User: The target is the iron-only hydrogenase system regulator from Bacteroidota.

Target sequence: MKETRIIGLLIRDRIKEAGKLQLTLSKHAHLIKSRLGFHELSENTCSRMGFVILHLSGKPEEWQAFETEISEIGGVEMQKMSFEL

Starting antibody Fv, numbered sequentially along each chain: VH: DVQLQESGPSLVKPSQTLSLTCSVTGDSIKGKTWSWIRKFPGNRLEYMGYVKYSGDAEYNPSLKSRISITRDTSKNQYYLDLNSVTTEDTATYYCANYVLDYWGQGTLVTVSA VL: DIVLTQSPATLSVTPGNSVSLSCRASQSVGSELHWYQQKSHESPRLLIKFIDILESGIPSRFSGSGSGTDFTLSINSVETEDFGMYFCQQGFSYPLTFGGGTKLEIK

The predicted pose of the binder on its target:
């Protein structure tokens, strides 16, 4: 009946990008049903990389507005999934 | 109202670089993301990529070794460079906003010897 | 890449009649299916976004439907200004892709 949206974010440098990303997430907090953030614990060349998974409420147009703002953040890659409920 | 206008050469020789400019009026490109799309003679549309205001860009994988999309914030313009063109790159080239609801008029570029 | 297959390639109609244009995706695109109109010597114009939401300024005779992989653009009582090319476009998976188009022409 209703589509649900899940967004995955890859943050290339989570220390550098944390401020702008957090501001964007706060601006759209009404759309975010749940979020999961994590980073790799093992040593590697990309130790500052972070990952965020977001489950969104709302409507496709609201998702588009949010995703457009995310797309404007440097060093952040986004993938999206949709499921019908 | 936002207006987008493509400009550049209408004829390019094979192996050269195709370079186009998109001029944006009626709105600023600050904080926004802009796209290039092309339409081949057989009515096939291809999304080419976009550039963020930060200068970061994402490209269609089919073009990523040949394409560069950049911007100049002081001129309110963004640009397409497509290297090593062939006759298969003959198309009408459009600039558009990120969500593809504002399009330029399009400019036909012919690649021929 | 997600392939969008439009049918028919050409659709001839007498003004006043209604038509439906088909778009089928090679995999689910969720609600990220949009429809564009392109008339001769013009740029594409967004008609319908997210399957069934009319863009501002688009006549109510246009409507969209479908889900998952099968989508339809319907034009109720076609007018002479409606003739031209129609494209579907998916915004779900990068790179974004377009259908091959349906030409709507006068019968």
């Amino acid at each position: 009946m209703k589509e649900t949206r899940i967004i995955g974010l890859l943050i290339r440098d989570r220390i550098k990008e944390a401020g702008k990303l957090q501001l964007t997430l706060s601006k759209h907090a009404h759309l975010i049903k749940s979020r999961l953030g994590f980073h790799e614990l093992s040593e590697n060349t990309c130790s500052r990389m972070g990952f965020v998974i977001l489950h969104l409420s709302g409507k496709p147009e609201e998702w588009q507005a949010f995703e457009t703002e995310i797309s404007e953040i440097g060093g952040v890659e986004m993938q999206k999934m949709s499921f019908e409920l | 109202d936002v207006q987008l206008q493509e400009s550049g050469p209408s004829l390019v020789k094979p192996s050269q670089t195709l370079s186009l400019t998109c001029s944006v009026t009626g709105d600023s490109i600050k904080g926004k993301t802009w796209s290039w799309i092309r339409k081949f003679p057989g009515n096939r549309l291809e999304y080419m990529g976009y550039v963020k205001y930060s200068g970061d860009a994402e490209y269609n994988p089919s073009l990523k070794s040949r394409i560069s999309i950049t911007r100049d914030t002081s001129k309110n313009q963004y640009y397409l460079d497509l290297n090593s063109v062939t006759t298969e790159d003959t198309a009408t080239y459009y600039c558009a906003n990120y969500v593809l609801d504002y399009w330029g008029q399009g400019t036909l570029v012919t690649v021929s010897a | 890449d997600i392939v969008l297959t439009q049918s028919p390639a050409t659709l001839s109609v007498t003004p006043g009649n209604s038509v439906s244009l088909s778009c089928r995706a090679s995999q689910s695109v969720g609600s990220e299916l949009h429809w564009y109109q392109q008339k001769s010597h013009e740029s594409p114009r967004l008609l319908i976004k997210f399957i069934d939401i009319l863009e501002s300024g688009i006549p109510s005779r246009f409507s969209g439907s479908g889900s998952g992989t099968d989508f339809t653009l319907s034009i109720n009582s076609v007018e002479t200004e409606d003739f031209g090319m129609y494209f579907c476009q998916q915004g779900f998976s990068y790179p974004l892709t377009f259908g091959g188009g349906t030409k709507l022409e006068i019968k």

Model: All structures and binding effects discussed here are computed rather than measured.

User: With H: and L: marking the heavy and light chains, and target residues unprefixed, identify the impact of L:F50→Y, in CDR-L2, on binding strength.

Model: Predicted binding strength falls sharply. L:F50 rests against the target's helical P60, E61 and Q64, and with tyrosine no reliable binding pose emerges. The added hydroxyl may be hard to accommodate. The starting design remains the parent.

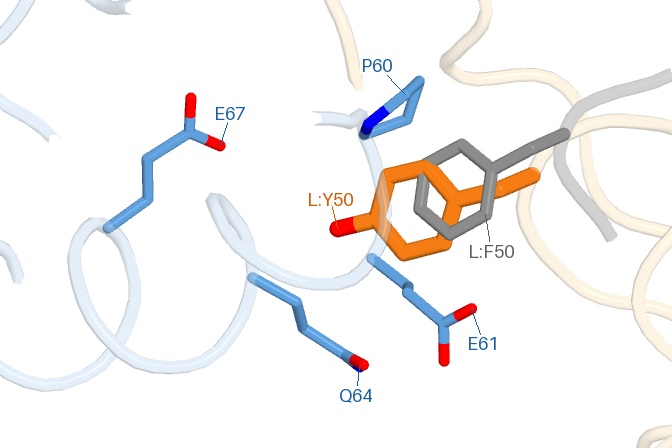
L:F50→Y beside P60, E61, Q64 and E67, with the old side chain gray, the new one orange and target residues blue. These views use one predicted model apiece and draw its polar contacts as dashes; the discussion ignores those that don't recur across predictions.

User: Does H:G31→S, in CDR-H1, reduce the binder's hold on the target?

Model: Yes, the predicted hold is greatly reduced. H:G31 only grazes E72, so contacts do not explain why the variant cannot be placed confidently. The loop may need glycine's backbone freedom in this parent, though that is speculative.

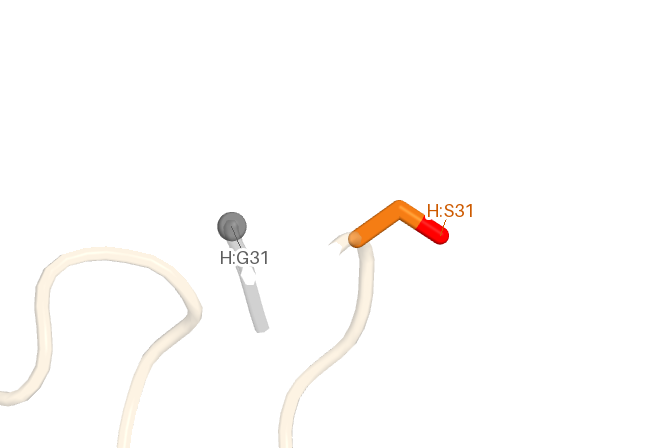
H:G31→S, with no target residue close enough to draw.

User: Is L:F92→Y, in CDR-L3, predicted to strengthen or weaken binding?

Model: It is predicted to weaken it greatly. L:F92 lies along the strand residues K80, M81 and S82, whereas the variant's pose is uncertain. This patch may prefer a wholly nonpolar partner.

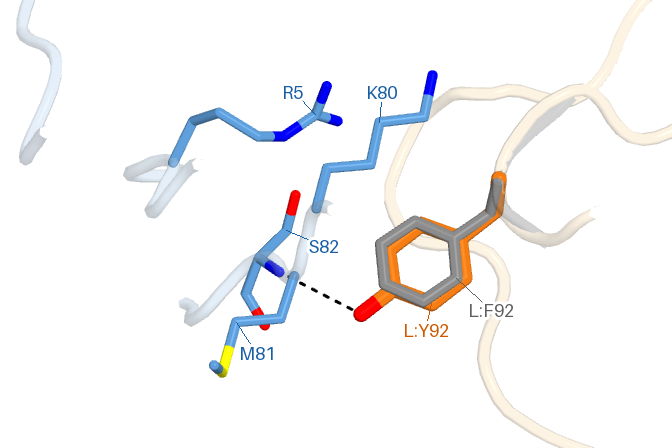
L:F92→Y with target R5, K80, M81 and S82.

User: What does L:F50→R do to affinity?

Model: It lowers predicted affinity severely. The ring covering P60, E61 and Q64 is gone, and no dependable pose remains. A positive charge near E61 apparently cannot replace that packing.

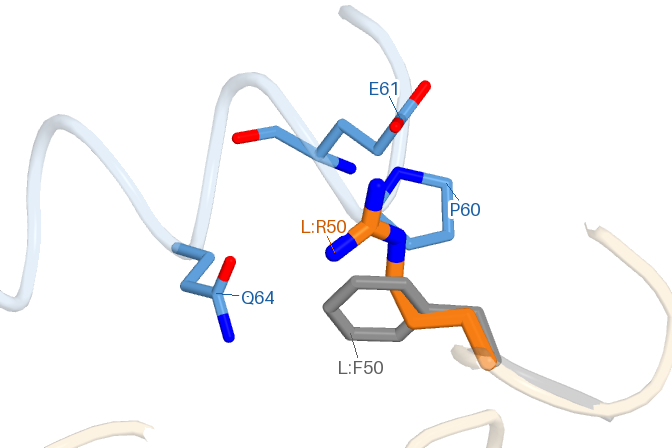
L:F50→R, overlaid on the parent's pose, with target P60, E61 and Q64.

User: Do H:K32→F, in CDR-H1, and L:F92→M together weaken the interaction?

Model: Yes, the modelled interaction is far weaker. In the parent, H:K32 just brushes E72 and L:F92 covers K80 through S82. The variant has no trustworthy pose, and neither substitution can be blamed alone.

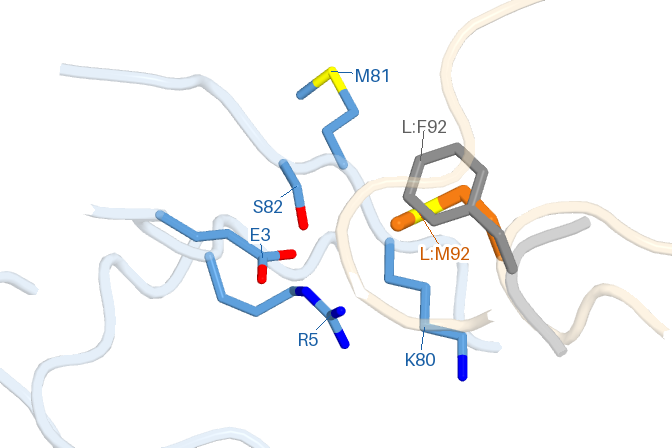
L:F92→M with target E3, R5, K80, M81 and S82.

User: Identify the impact of H:V99→M, in CDR-H3, on binding strength.

Model: Computed binding strength drops steeply. The compact valine sits against Q64, while methionine leaves the docking uncertain. Its longer side chain may crowd the helix.

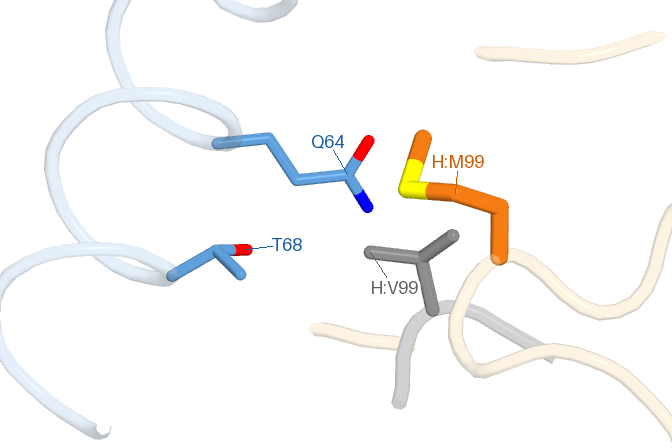
H:V99→M with target Q64 and T68.

User: Does H:K52→S, in CDR-H2, loosen the binder's hold?

Model: Yes, the predicted hold is much looser. H:K52 leans on S71 and hydrogen-bonds to the backbone of S71 and I73, where the helix ends. Serine is probably too short to reach those carbonyls, and the variant finds no convincing pose.

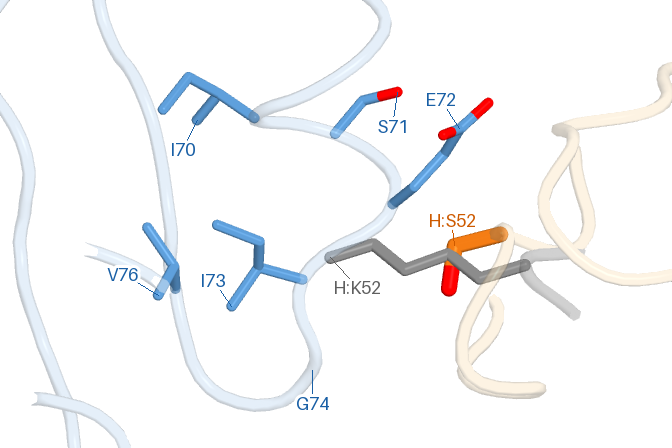
H:K52→S, overlaid on the parent's pose, with target I70 through G74 and V76.

User: Is H:V99→N with L:G91→S, in CDR-L3, predicted to strengthen or weaken binding?

Model: It is predicted to strengthen it, and this variant becomes the parent. H:N99 keeps the packing against Q64 and adds a hydrogen bond to T68, while L:S91 retains glycine's backbone hydrogen bond to K80. The gain comes despite H:E58 approaching the similarly charged E77. Pairing an amide with T68 is a plausible cause, but neither substitution is tested alone.

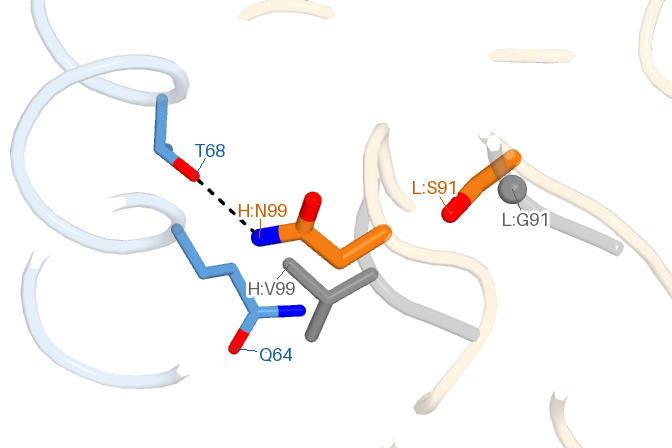
H:V99→N and L:G91→S, with target Q64 and T68.

User: What does L:S31→D, in CDR-L1, do to affinity?

Model: It lowers expected affinity drastically. L:S31 hydrogen-bonds to E3 through both backbone and side chain, whereas the variant cannot be positioned reliably. Aspartate probably repels that glutamate.

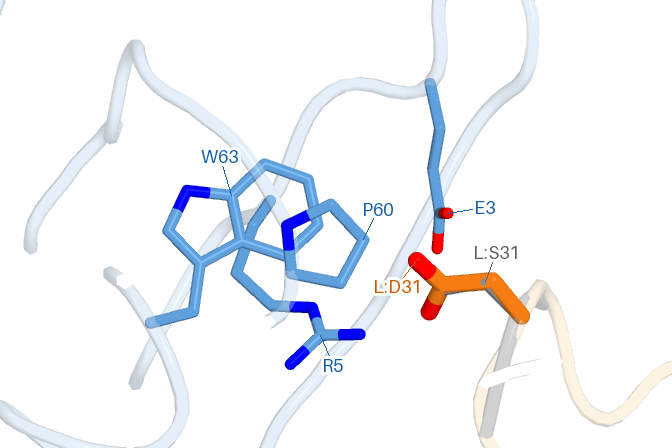
L:S31→D, overlaid on the parent's pose, with target E3, R5, P60 and W63.

User: Does L:E32→D, also in CDR-L1, weaken the interaction?

Model: No, the modelled interaction tightens, making this the new parent. Aspartate gives up packing against R5 but keeps the salt bridges to R5 and K80, and it remains near the acidic E67. L:S31 now also touches P60, so the shorter acid may let the loop settle closer.

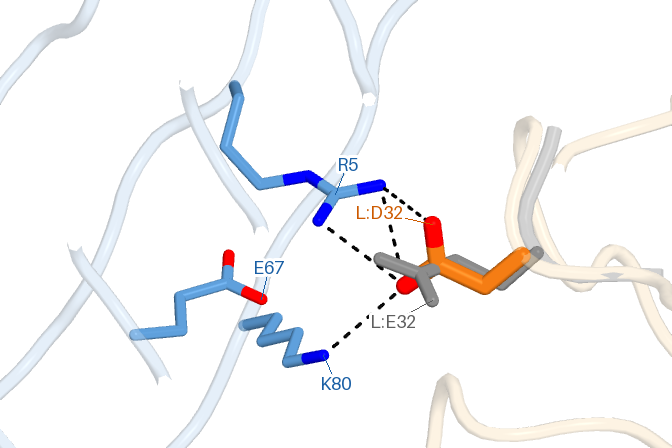
L:E32→D with target R5, E67 and K80.

User: Identify the impact of L:S31→N on binding strength.

Model: Predicted binding strength decreases. Asparagine keeps the E3 and P60 contacts, and it also packs against M1 and bonds to its backbone. Elsewhere, H:T33, H:K52 and H:D56 lose hydrogen bonds to the backbone of S71, V76 and G75 respectively, while the heavy chain gains contacts with E72 and K20. That distant trade may outweigh the local gain.

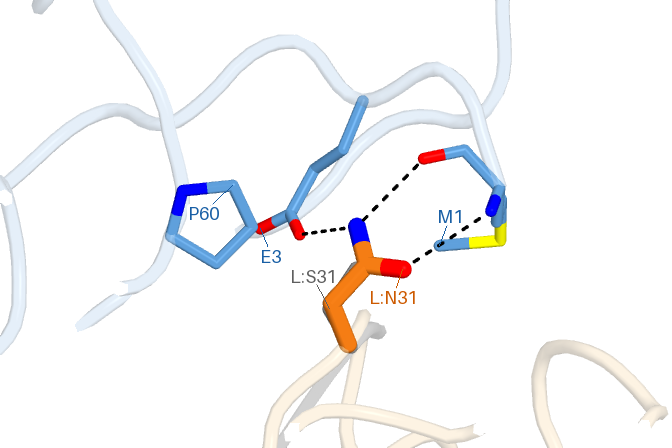
L:S31→N with target M1, E3 and P60.

User: On the current parent, does L:F92→Y reduce the binder's hold?

Model: Yes, the computed hold is again greatly reduced. Tyrosine exchanges the packing along K80, M81 and S82 for a hydrogen bond to the S82 backbone, and H:T33 loses its bond to the S71 backbone. The polar contact seems a poor replacement for nonpolar packing.

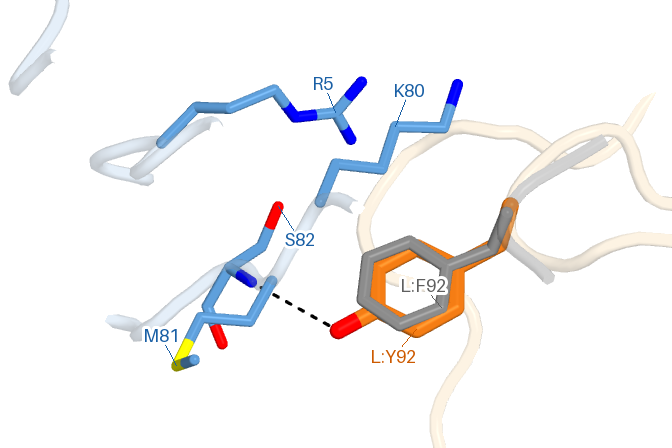
L:F92→Y with target R5, K80, M81 and S82.

User: Is L:F92→L predicted to strengthen or weaken binding?

Model: It is predicted to strengthen it, so leucine joins the parent. It still lies against K80 and M81 but no longer reaches S82, and L:D32 loses its salt bridge to K80. These losses do not explain the gain, though a smaller, branched hydrophobic side chain may fit the strand better.

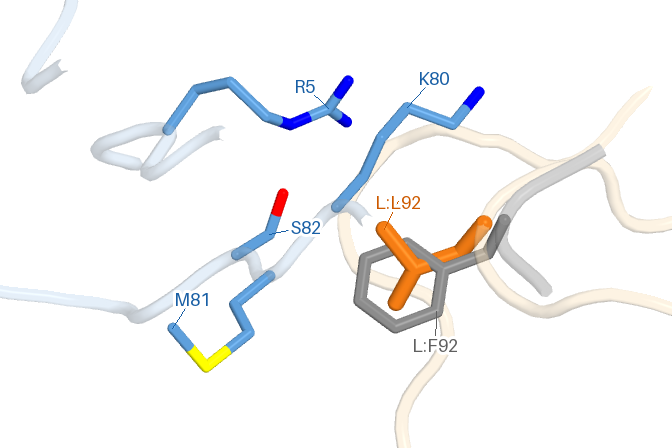
L:F92→L with target R5, K80, M81 and S82.

User: What do H:G31→K and L:D32→E together do to affinity?

Model: Nothing meaningful: predicted affinity holds steady, and the parent stays. Like glycine, H:K31 hardly meets E72. L:E32 keeps the R5 salt bridge, packs against R5 and restores the K80 bridge, but sits near the negative E67 instead of E3. The substitutions could be neutral or could cancel. Either way, glycine is not indispensable at H:31, leaving the serine result unexplained.

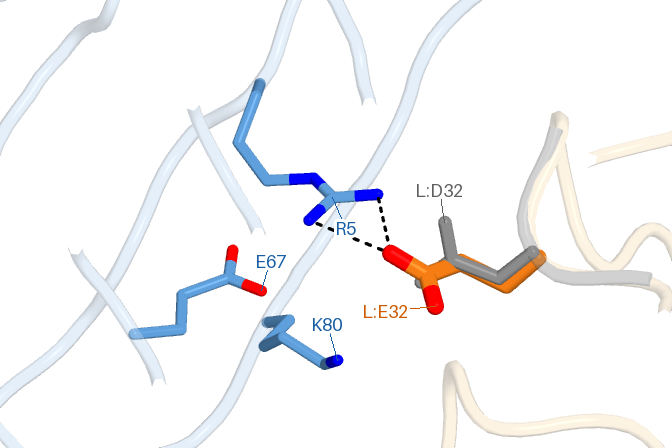
L:D32→E with target R5, E67 and K80.

User: Do L:S31→R and L:S91→R together weaken the interaction?

Model: Yes, they weaken the predicted interaction. Their backbone bonds to E3 and K80 persist, but neither arginine forms a salt bridge. L:R31 lies against E3 and P60 without serine's side-chain hydrogen bond, and L:F50 loses E61 while L:L92 gains S82. Bulk may be the problem, at either position or both.

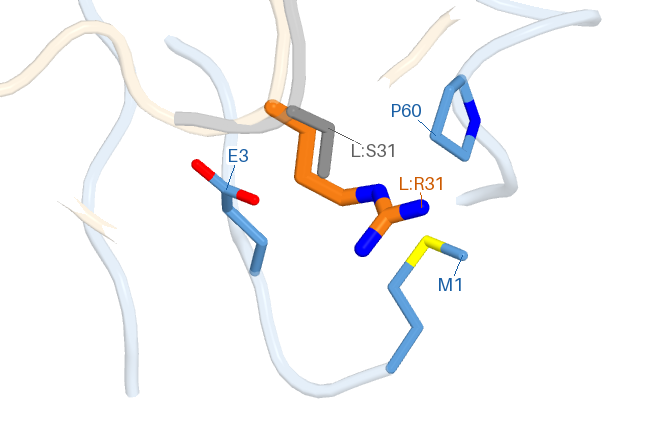
L:S31→R with target M1, E3 and P60.

User: Identify the impact of H:T33→V, in CDR-H1, on binding strength.

Model: Predicted binding strength is essentially unaffected, so the parent keeps threonine. Its hydrogen bond to the S71 backbone gives way to packing against S71 and E72 by the similarly sized valine, apparently an even exchange.

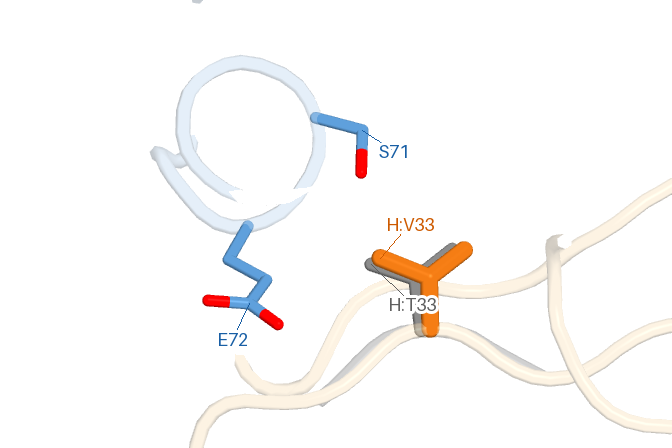
H:T33→V with target S71 and E72.

User: Which design is best overall?

Model: The one carrying H:V99→N, L:E32→D, L:G91→S and L:F92→L. It has a confidently modelled interface and is predicted to bind far better than the start.

Final sequence: VH: DVQLQESGPSLVKPSQTLSLTCSVTGDSIKGKTWSWIRKFPGNRLEYMGYVKYSGDAEYNPSLKSRISITRDTSKNQYYLDLNSVTTEDTATYYCANYNLDYWGQGTLVTVSA VL: DIVLTQSPATLSVTPGNSVSLSCRASQSVGSDLHWYQQKSHESPRLLIKFIDILESGIPSRFSGSGSGTDFTLSINSVETEDFGMYFCQQSLSYPLTFGGGTKLEIK

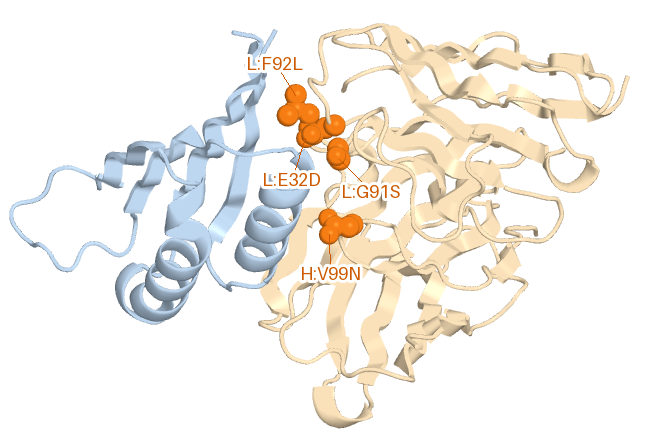
The whole final complex, with the target pale blue, the binder pale orange and side chains that differ from the start as orange spheres.

User: What does this target want from a binder?

Model: Along the target's helix, the predictions favor phenylalanine at L:50 against P60, E61 and Q64, with L:K49 pairing with E61 and L:I53 packing beside it. H:Y98 covers T68 and S71, and a compact polar asparagine at H:99 bonds to T68, favored in combination with serine at L:91. Beyond the helix, the long lysine at H:52 joins H:D56 in bonding to the target's backbone, while H:33 accepts threonine or valine.

On the strands, they favor a small, neutral serine at L:31 for E3, an acid at L:32 for R5 (aspartate, when compared alone), and a nonpolar side chain at L:92, preferably leucine, for K80 and M81.

They disfavor tyrosine at L:50 or L:92, arginine at L:50, aspartate or asparagine at L:31, serine at H:31 or H:52, and methionine at H:99. Arginines at both L:31 and L:91 also fare poorly, as does H:K32→F with L:F92→M. Overall, the predictions favor side chains that fit closely and preserve the heavy chain's bonds to the target's backbone over ones that merely add contacts.